The target is the sulfur reduction protein DsrE from Piscirickettsiaceae, or possibly one domain of it.

Target sequence: MKILLIFNNEPYDGTDITWNGLRLATQLHQDQHEVRIFLMNDAVDLVRDIPTTDQSYDQDLKSIVETLLTEGISIKACGTCMSRCGLHKNKPYLTGVEKSTIKALSDWVTDSDRVINL

The site is made mostly of loops, with a few helical residues, and is rich in charged side chains. A 74-residue minibinder meets it mainly through its second and third helices.

Starting binder: NRVSVTEEEVVREIMRDSYFRMLLMDAVDNGGEDNIYLLERLTRVMLRRMGLAPEAYEQLYRILRRLVRRLRAQ

The two are predicted to dock like this:
């Protein structure tokens, strides 16, 4: 199946919402589904290329995202949301994440067999 | 949940966590205290991570706005 996961929540807010969403993406990929990830709203912070050595959340979300990218999962981030959050052209973000648009999200929603908001 | 917070506590949390420092500097770099959207976003993130009750929101927001203003003036 083609499965779209839309992430909306701040990944580093002390909750496990984003971590569990990434666990679901991993499992769906292992189950041979085409997994698609779209980051919008506060979730665009997931693409920040931060040092992991002194951040206090106990799950390495950056490593999980990098693994998913290496395994060929498509990850897109809303460019407008990135700009509003100060994550724009002069700030580092993870290689392999595509800066994208609401138009691309619309196309993914209409092309997917399942759409899950997180 | 705690209903109040001090500037000293906020500074301590920022200094302990590179992610909070990064968010603070993003606000400094992108309009400072005039960027209400980024300040409110930073406030929501820190309110939750520090385990503060919703009643502490305005106090936390004012603390963060002051810090951003001071850092931008440097």

All the structures and binding outcomes here come from computation, and none has been measured. Each candidate is compared with the baseline, meaning the best design so far.

## Positions 18 and 19

What happens when binder helix 2 changes serine 18 to alanine and tyrosine 19 to phenylalanine? Predicted binding is greatly improved. Ala18 keeps the backbone hydrogen bond to target Asp54 and trades its side-chain bond for packing. Phe19 gives up hydrogen bonds to target Glu10 and Asp45 but stays nestled among them, Tyr12 and Ile50, and adds target Arg48.

The hydroxyls may have cost more to strip of water than their bonds repaid. Both substitutions enter the baseline, and neither can take sole credit.

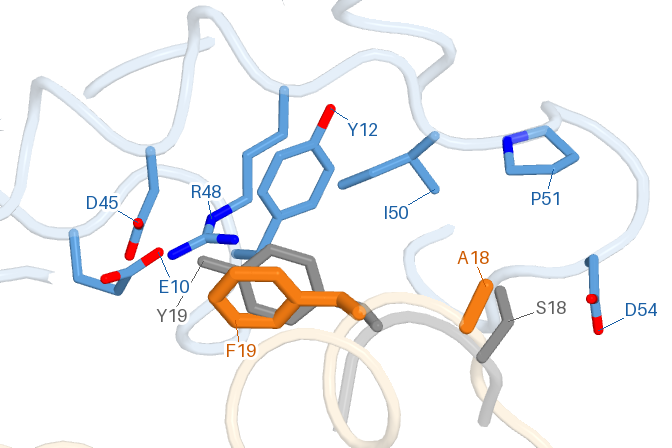
Serine 18 to alanine and tyrosine 19 to phenylalanine, with old side chains in gray, new ones in orange, and target residues including Glu10, Asp45 and Asp54 in blue. Here and below, any dashes link polar atoms that lie close in one sampled model; the text follows the consensus of the predictions, so the two can differ.

## Position 38

How does leucine 38 to phenylalanine fare in helix 3? It is predicted to weaken binding. The leucine rests against target Cys85, and the ring reaches Arg84 as well. That added contact does not explain the loss, though a rigid ring may fit less comfortably. Leu38 stays.

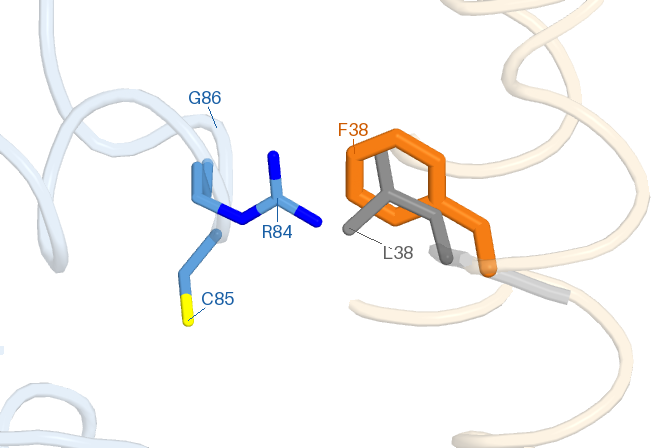
Leucine 38 to phenylalanine beside target Arg84, Cys85 and Gly86.

## Positions 18, 19 and 30

What follows from alanine 18 to serine, phenylalanine 19 to tyrosine and asparagine 30 to serine? Predicted binding is sharply reduced. In the baseline, the binder's loop residue Asn30 hydrogen-bonds to target His88. This candidate cannot be placed reliably on the target, so there are no new contacts to interpret, and it is dropped.

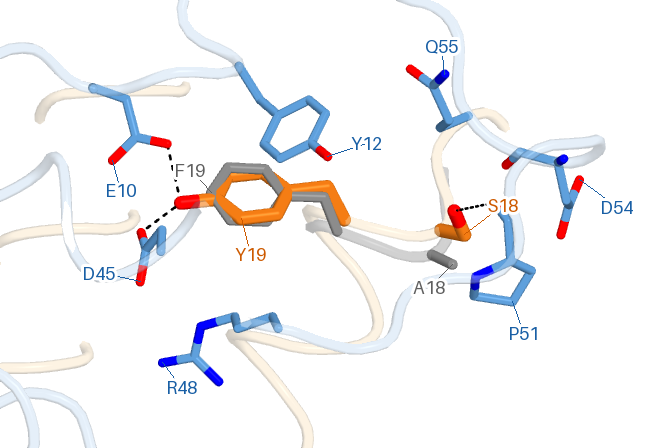
Alanine 18 to serine and phenylalanine 19 to tyrosine, with target Glu10, Asp45 and Asp54.

## Positions 19, 41 and 49

What about phenylalanine 19 to tyrosine with arginine 41 to lysine and arginine 49 to histidine? The set is predicted to impair binding and is not kept. Tyr19 recovers its hydrogen bonds to target Glu10 and Asp45, and in helix 3, Lys41 preserves the salt bridges to target Glu10, Asp42 and Asp45.

His49, however, only grazes target Ser56, whereas arginine bonded to Ser56 and the Tyr12 backbone and lay against Asp13. Its shorter reach may contribute to the loss.

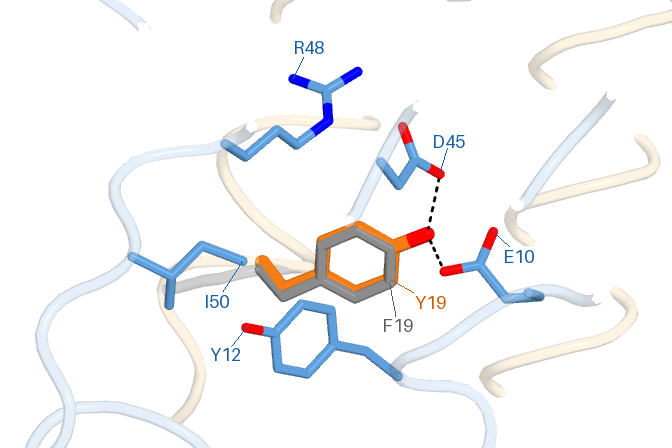
Phenylalanine 19 to tyrosine among target Glu10, Tyr12, Asp45 and Ile50.

## Positions 17 and 21

How does the binder respond to aspartate 17 to glutamate and arginine 21 to methionine? Predicted binding is reduced, so the baseline stands. Glu17, in the loop before helix 2, retains the hydrogen bonds to target Ser56. The neutral Met21 loses arginine's salt bridge to target Asp54, which seems the likelier cost.

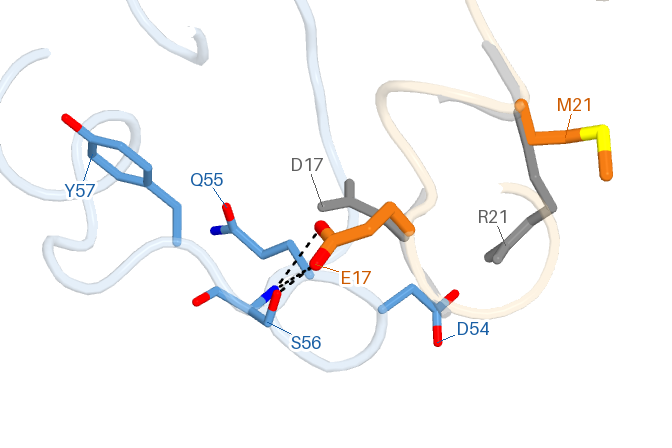
Aspartate 17 to glutamate and arginine 21 to methionine near target Asp54, Gln55 and Ser56.

## Positions 19 and 21

What do phenylalanine 19 to glutamine and arginine 21 to lysine do? They are predicted to weaken binding severely. Gln19 contacts only target Tyr12 and Ser56, giving up most of the ring's packing. Lys21 is still positive but fails to hold target Asp54, and binder Asp17 and Ala18 lose their bonds to the target backbone. The whole stretch appears to loosen, and neither substitution is kept.

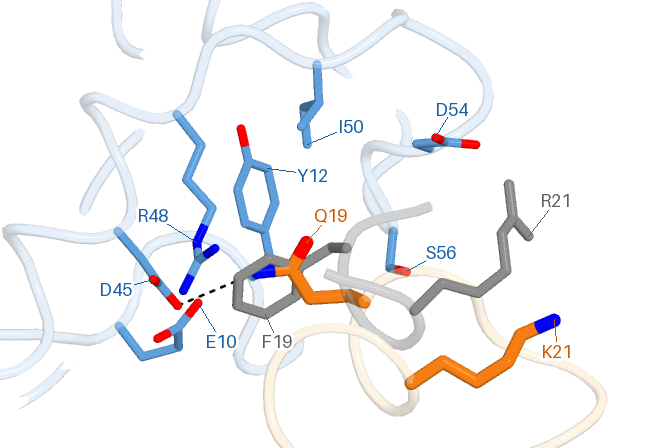
Phenylalanine 19 to glutamine and arginine 21 to lysine, with target Tyr12, Asp54 and Ser56.

## Positions 23 and 48

Where do leucine 23 to glutamine and arginine 48 to tyrosine take the binder? Predicted binding is greatly reduced, and the pair is discarded. In helix 2, Gln23 turns a glancing contact with target Asp45 into a hydrogen bond. In helix 3, Tyr48 lies against target Asp13 and Thr15, as arginine did. These contacts leave the drop unexplained, although removing a positive charge near Asp13 could matter.

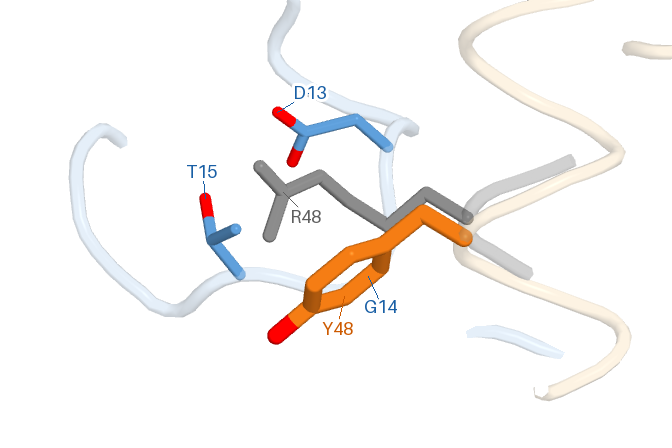
Binder arginine 48 to tyrosine beside target Asp13, Gly14 and Thr15.

## Position 22

What is the effect of methionine 22 to glutamate in helix 2? It is predicted to strengthen binding. Methionine leaned on target Arg48 and Ile50. Glutamate keeps the Ile50 contact and forms a salt bridge with that arginine. The charge pairing plausibly explains the gain, even though binder Asp29 loses its bridge to target Lys91. Glu22 joins the baseline.

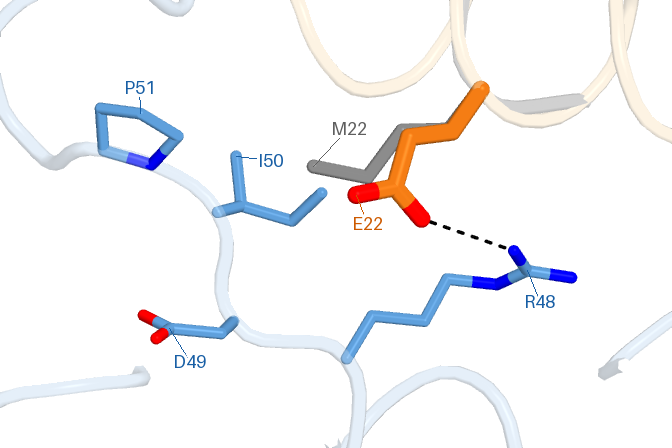
Methionine 22 to glutamate next to target Arg48 and Ile50.

## Positions 19, 26 and 48

How do phenylalanine 19 to histidine, aspartate 26 to serine and arginine 48 to lysine perform together? They are predicted to impair binding heavily. His19 hydrogen-bonds to target Glu10 but packs less widely. Ser26, in helix 2, replaces salt bridges to target Arg48 and Lys91 with a hydrogen bond to the arginine. Binder Lys48 gains a bridge to target Asp13, apparently too little to compensate, and the baseline holds.

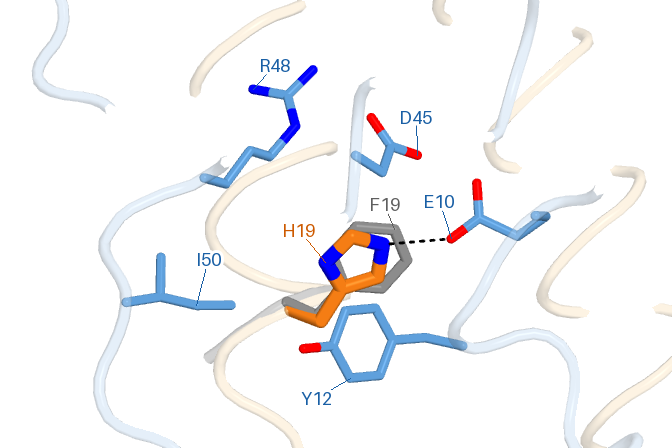
Phenylalanine 19 to histidine among target Glu10, Tyr12, Asp45 and Ile50.

## Position 37

What does tyrosine 37 to phenylalanine do in helix 3? Predicted binding is essentially unchanged. Either ring sits against target Arg84, suggesting that the hydroxyl adds little. The baseline retains tyrosine.

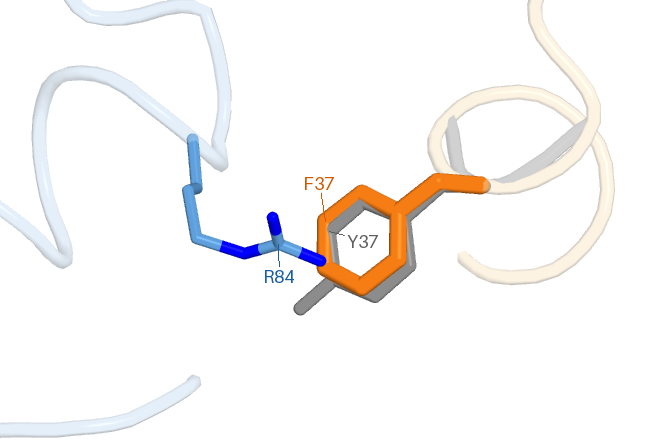
Tyrosine 37 to phenylalanine beside target Arg84.

## Positions 18 and 19 again

What happens with just alanine 18 to serine and phenylalanine 19 to tyrosine? Predicted binding is much reduced. The hydroxyls add hydrogen bonds to target Glu10, Asp45 and the Asp54 backbone while local packing survives, so the contacts alone do not explain it. The result agrees with the first candidate: a polar group may gain less from a partner than it loses by leaving water. Ala18 and Phe19 remain.

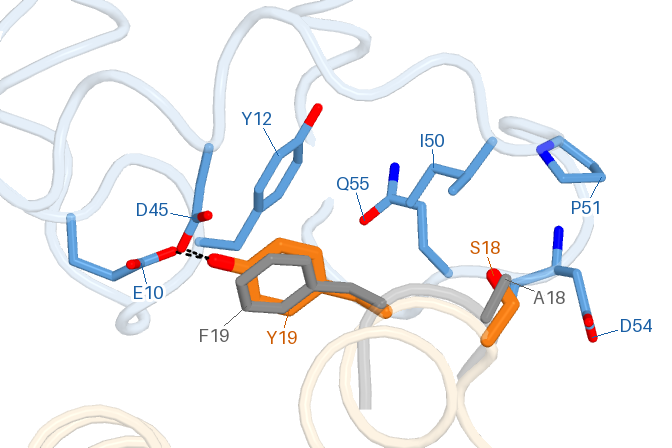
Alanine 18 to serine and phenylalanine 19 to tyrosine near target Glu10, Asp45 and Asp54.

## Positions 17, 21 and 38

What comes of aspartate 17 to asparagine, arginine 21 to tyrosine and leucine 38 to methionine? The trio is predicted to weaken binding greatly and is set aside. Asn17 still bonds to the side chain of target Ser56 and now touches Tyr57, but loses Gln55 and the Ser56 backbone. Tyr21 forfeits the bridge to target Asp54. Met38 meets target Cys85 as leucine did, so suspicion falls on the other two.

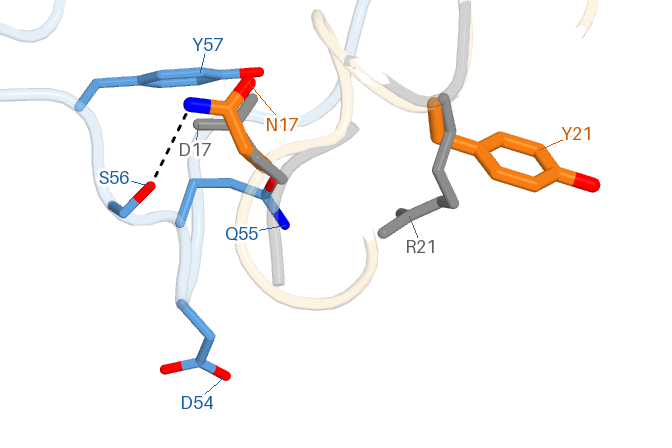
Aspartate 17 to asparagine and arginine 21 to tyrosine along target Asp54 to Tyr57.

## Positions 21 and 23

How does arginine 21 to valine fare with leucine 23 to tyrosine? Predicted binding is steeply reduced. Val21 cannot bridge to target Asp54, and Tyr23, like leucine, only brushes target Asp45 and Arg48. Binder Asp26 also loses its bridge to target Lys91. The missing charge pairs probably contribute, and neither substitution is adopted.

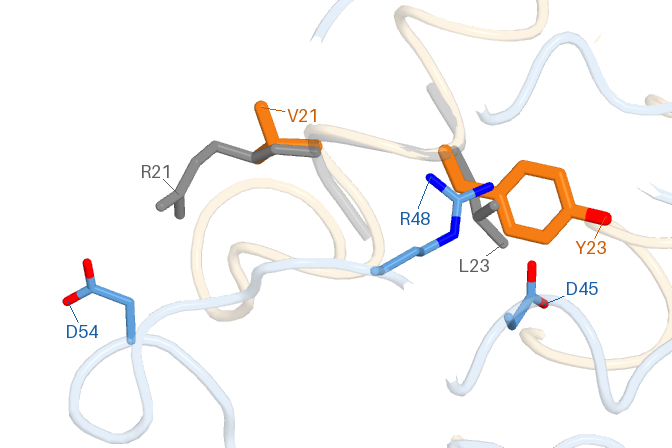
Arginine 21 to valine and leucine 23 to tyrosine, with target Asp45, Arg48 and Asp54.

## Positions 16 and 23

What about arginine 16 to isoleucine and leucine 23 to arginine? Predicted binding stays about the same, and the baseline is retained. Position 16, in helix 1, hardly reaches the target either way. Arg23 gains salt bridges to target Glu10 and Asp45 but sits close to the positive target Arg48, so attraction and repulsion may cancel.

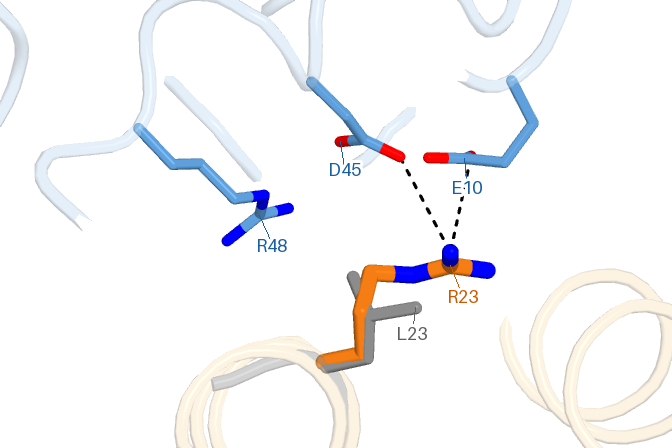
Leucine 23 to arginine near target Glu10, Asp45 and Arg48.

## Positions 38 and 44

How does helix 3 take leucine 38 to tyrosine and arginine 44 to tyrosine? The pair is predicted to impair binding and is left behind. Tyr38 merely skims the target around Cys85, Tyr44 loses arginine's salt bridge to target Asp42, and binder Tyr37 slips off target Arg84. Both packing and charge pairing may be involved.

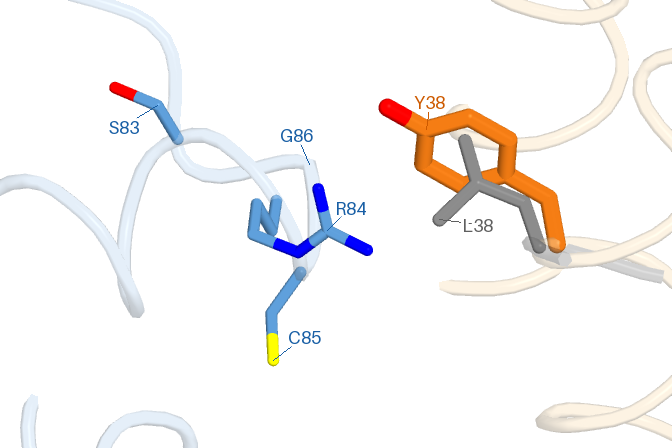
Leucine 38 to tyrosine alongside target Ser83 to Gly86.

## Position 45

What does valine 45 to isoleucine change in helix 3? Predicted binding is about level. Both side chains rest against target Glu10, and the extra carbon finds no new partner. Valine stays in the baseline.

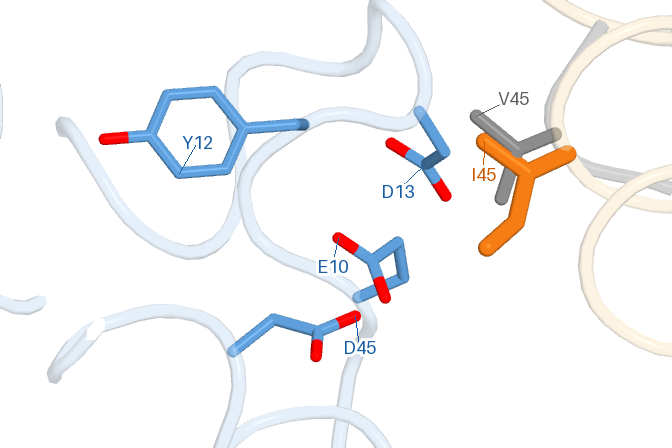
Valine 45 to isoleucine near target Glu10, Tyr12 and Asp13.

## Positions 37, 45 and 49

What results from combining tyrosine 37 to phenylalanine, valine 45 to isoleucine and arginine 49 to lysine? This candidate is predicted to improve binding greatly and becomes the baseline. Phe37 and Ile45 keep their respective contacts with target Arg84 and Glu10. Lys49 still touches target Asp13 and bonds to Ser56, but releases the Tyr12 backbone. Binder Asp17 gains packing against Ser56.

These small shifts do not account for so large a gain. Since the first two substitutions were each neutral alone, the benefit probably comes from Lys49 or from the combination.

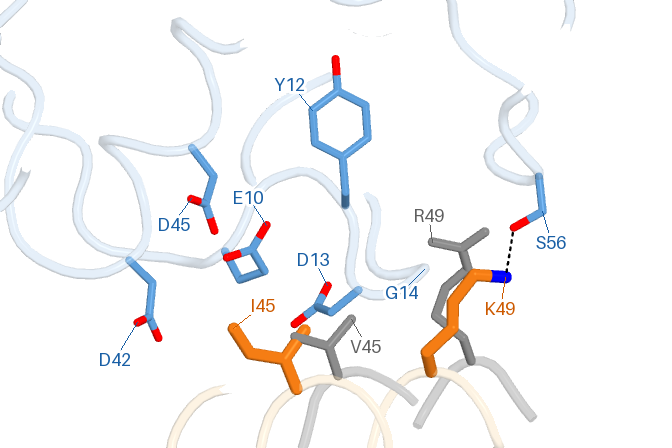
Arginine 49 to lysine and valine 45 to isoleucine, with target Glu10, Tyr12, Asp13 and Ser56.

## Position 45 again

How does isoleucine 45 to arginine fare? It is predicted to weaken binding sharply. Where isoleucine simply touched target Glu10, arginine forms salt bridges with Glu10, Asp42 and Asp45. Binder Arg48 also gains a bridge to Glu10, but binder Arg41 and Phe19 lose their hold on it. The newcomer seems to crowd an acidic patch that is already served, and Ile45 is retained.

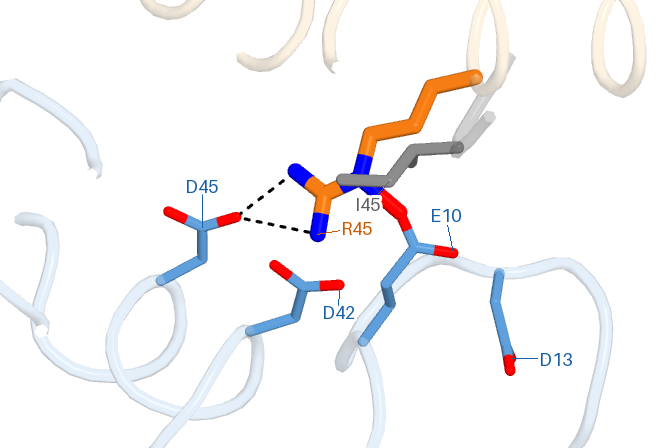
Isoleucine 45 to arginine among target Glu10, Asp13, Asp42 and Asp45.

## The resulting design

The best design overall carries Ala18, Phe19, Glu22, Phe37, Ile45 and Lys49. Its modelled interface is confident, and its predicted binding is far stronger than that of the starting binder.

Final binder: NRVSVTEEEVVREIMRDAFFRELLMDAVDNGGEDNIFLLERLTRIMLRKMGLAPEAYEQLYRILRRLVRRLRAQ

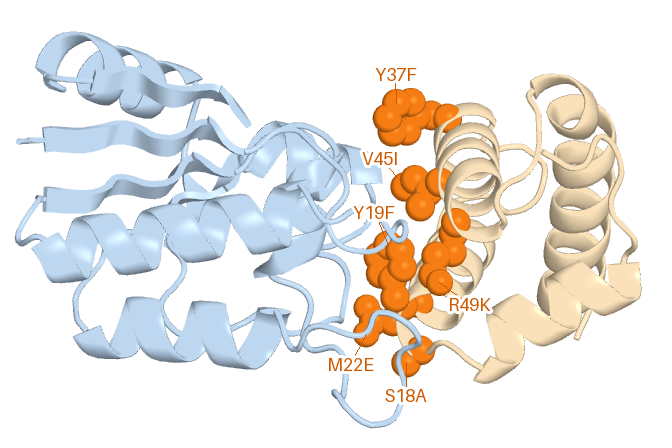
The final complex, with the target in pale blue, the binder in pale orange and the side chains that differ from the start as orange spheres.

## What this target wants

On binder helix 2, the predictions favor a nonpolar pair: a small Ala18 against target Asp54, and an aromatic Phe19 among target Glu10, Tyr12, Asp45, Arg48 and Ile50. Around them they favor matched charges, with binder Arg21 facing target Asp54, Glu22 facing target Arg48, and Asp26 facing that arginine and Lys91. Every candidate that replaces Arg21 loses ground, although each carries other substitutions too. In the preceding loop, Asp17 supplies hydrogen bonds to target Ser56.

On helix 3, the favored design presents positive side chains to the target's acids: Arg41 to Glu10, Asp42 and Asp45, Arg44 to Asp42, and binder Arg48 and Lys49 beside Asp13. Nonpolar Phe37, Leu38 and Ile45 provide packing, with the gain from Phe37, Ile45 and Lys49 seen only as a set.

The predictions argue against restoring the hydroxyl pair at binder positions 18 and 19, placing an aromatic ring at 38, or adding arginine at 45. Candidates with glutamine or histidine at 19 also fare poorly, though alongside other changes. An added hydrogen bond or salt bridge is no guarantee of better predicted binding here, and a new charge looks most promising where it meets an opposite one without displacing the central contacts.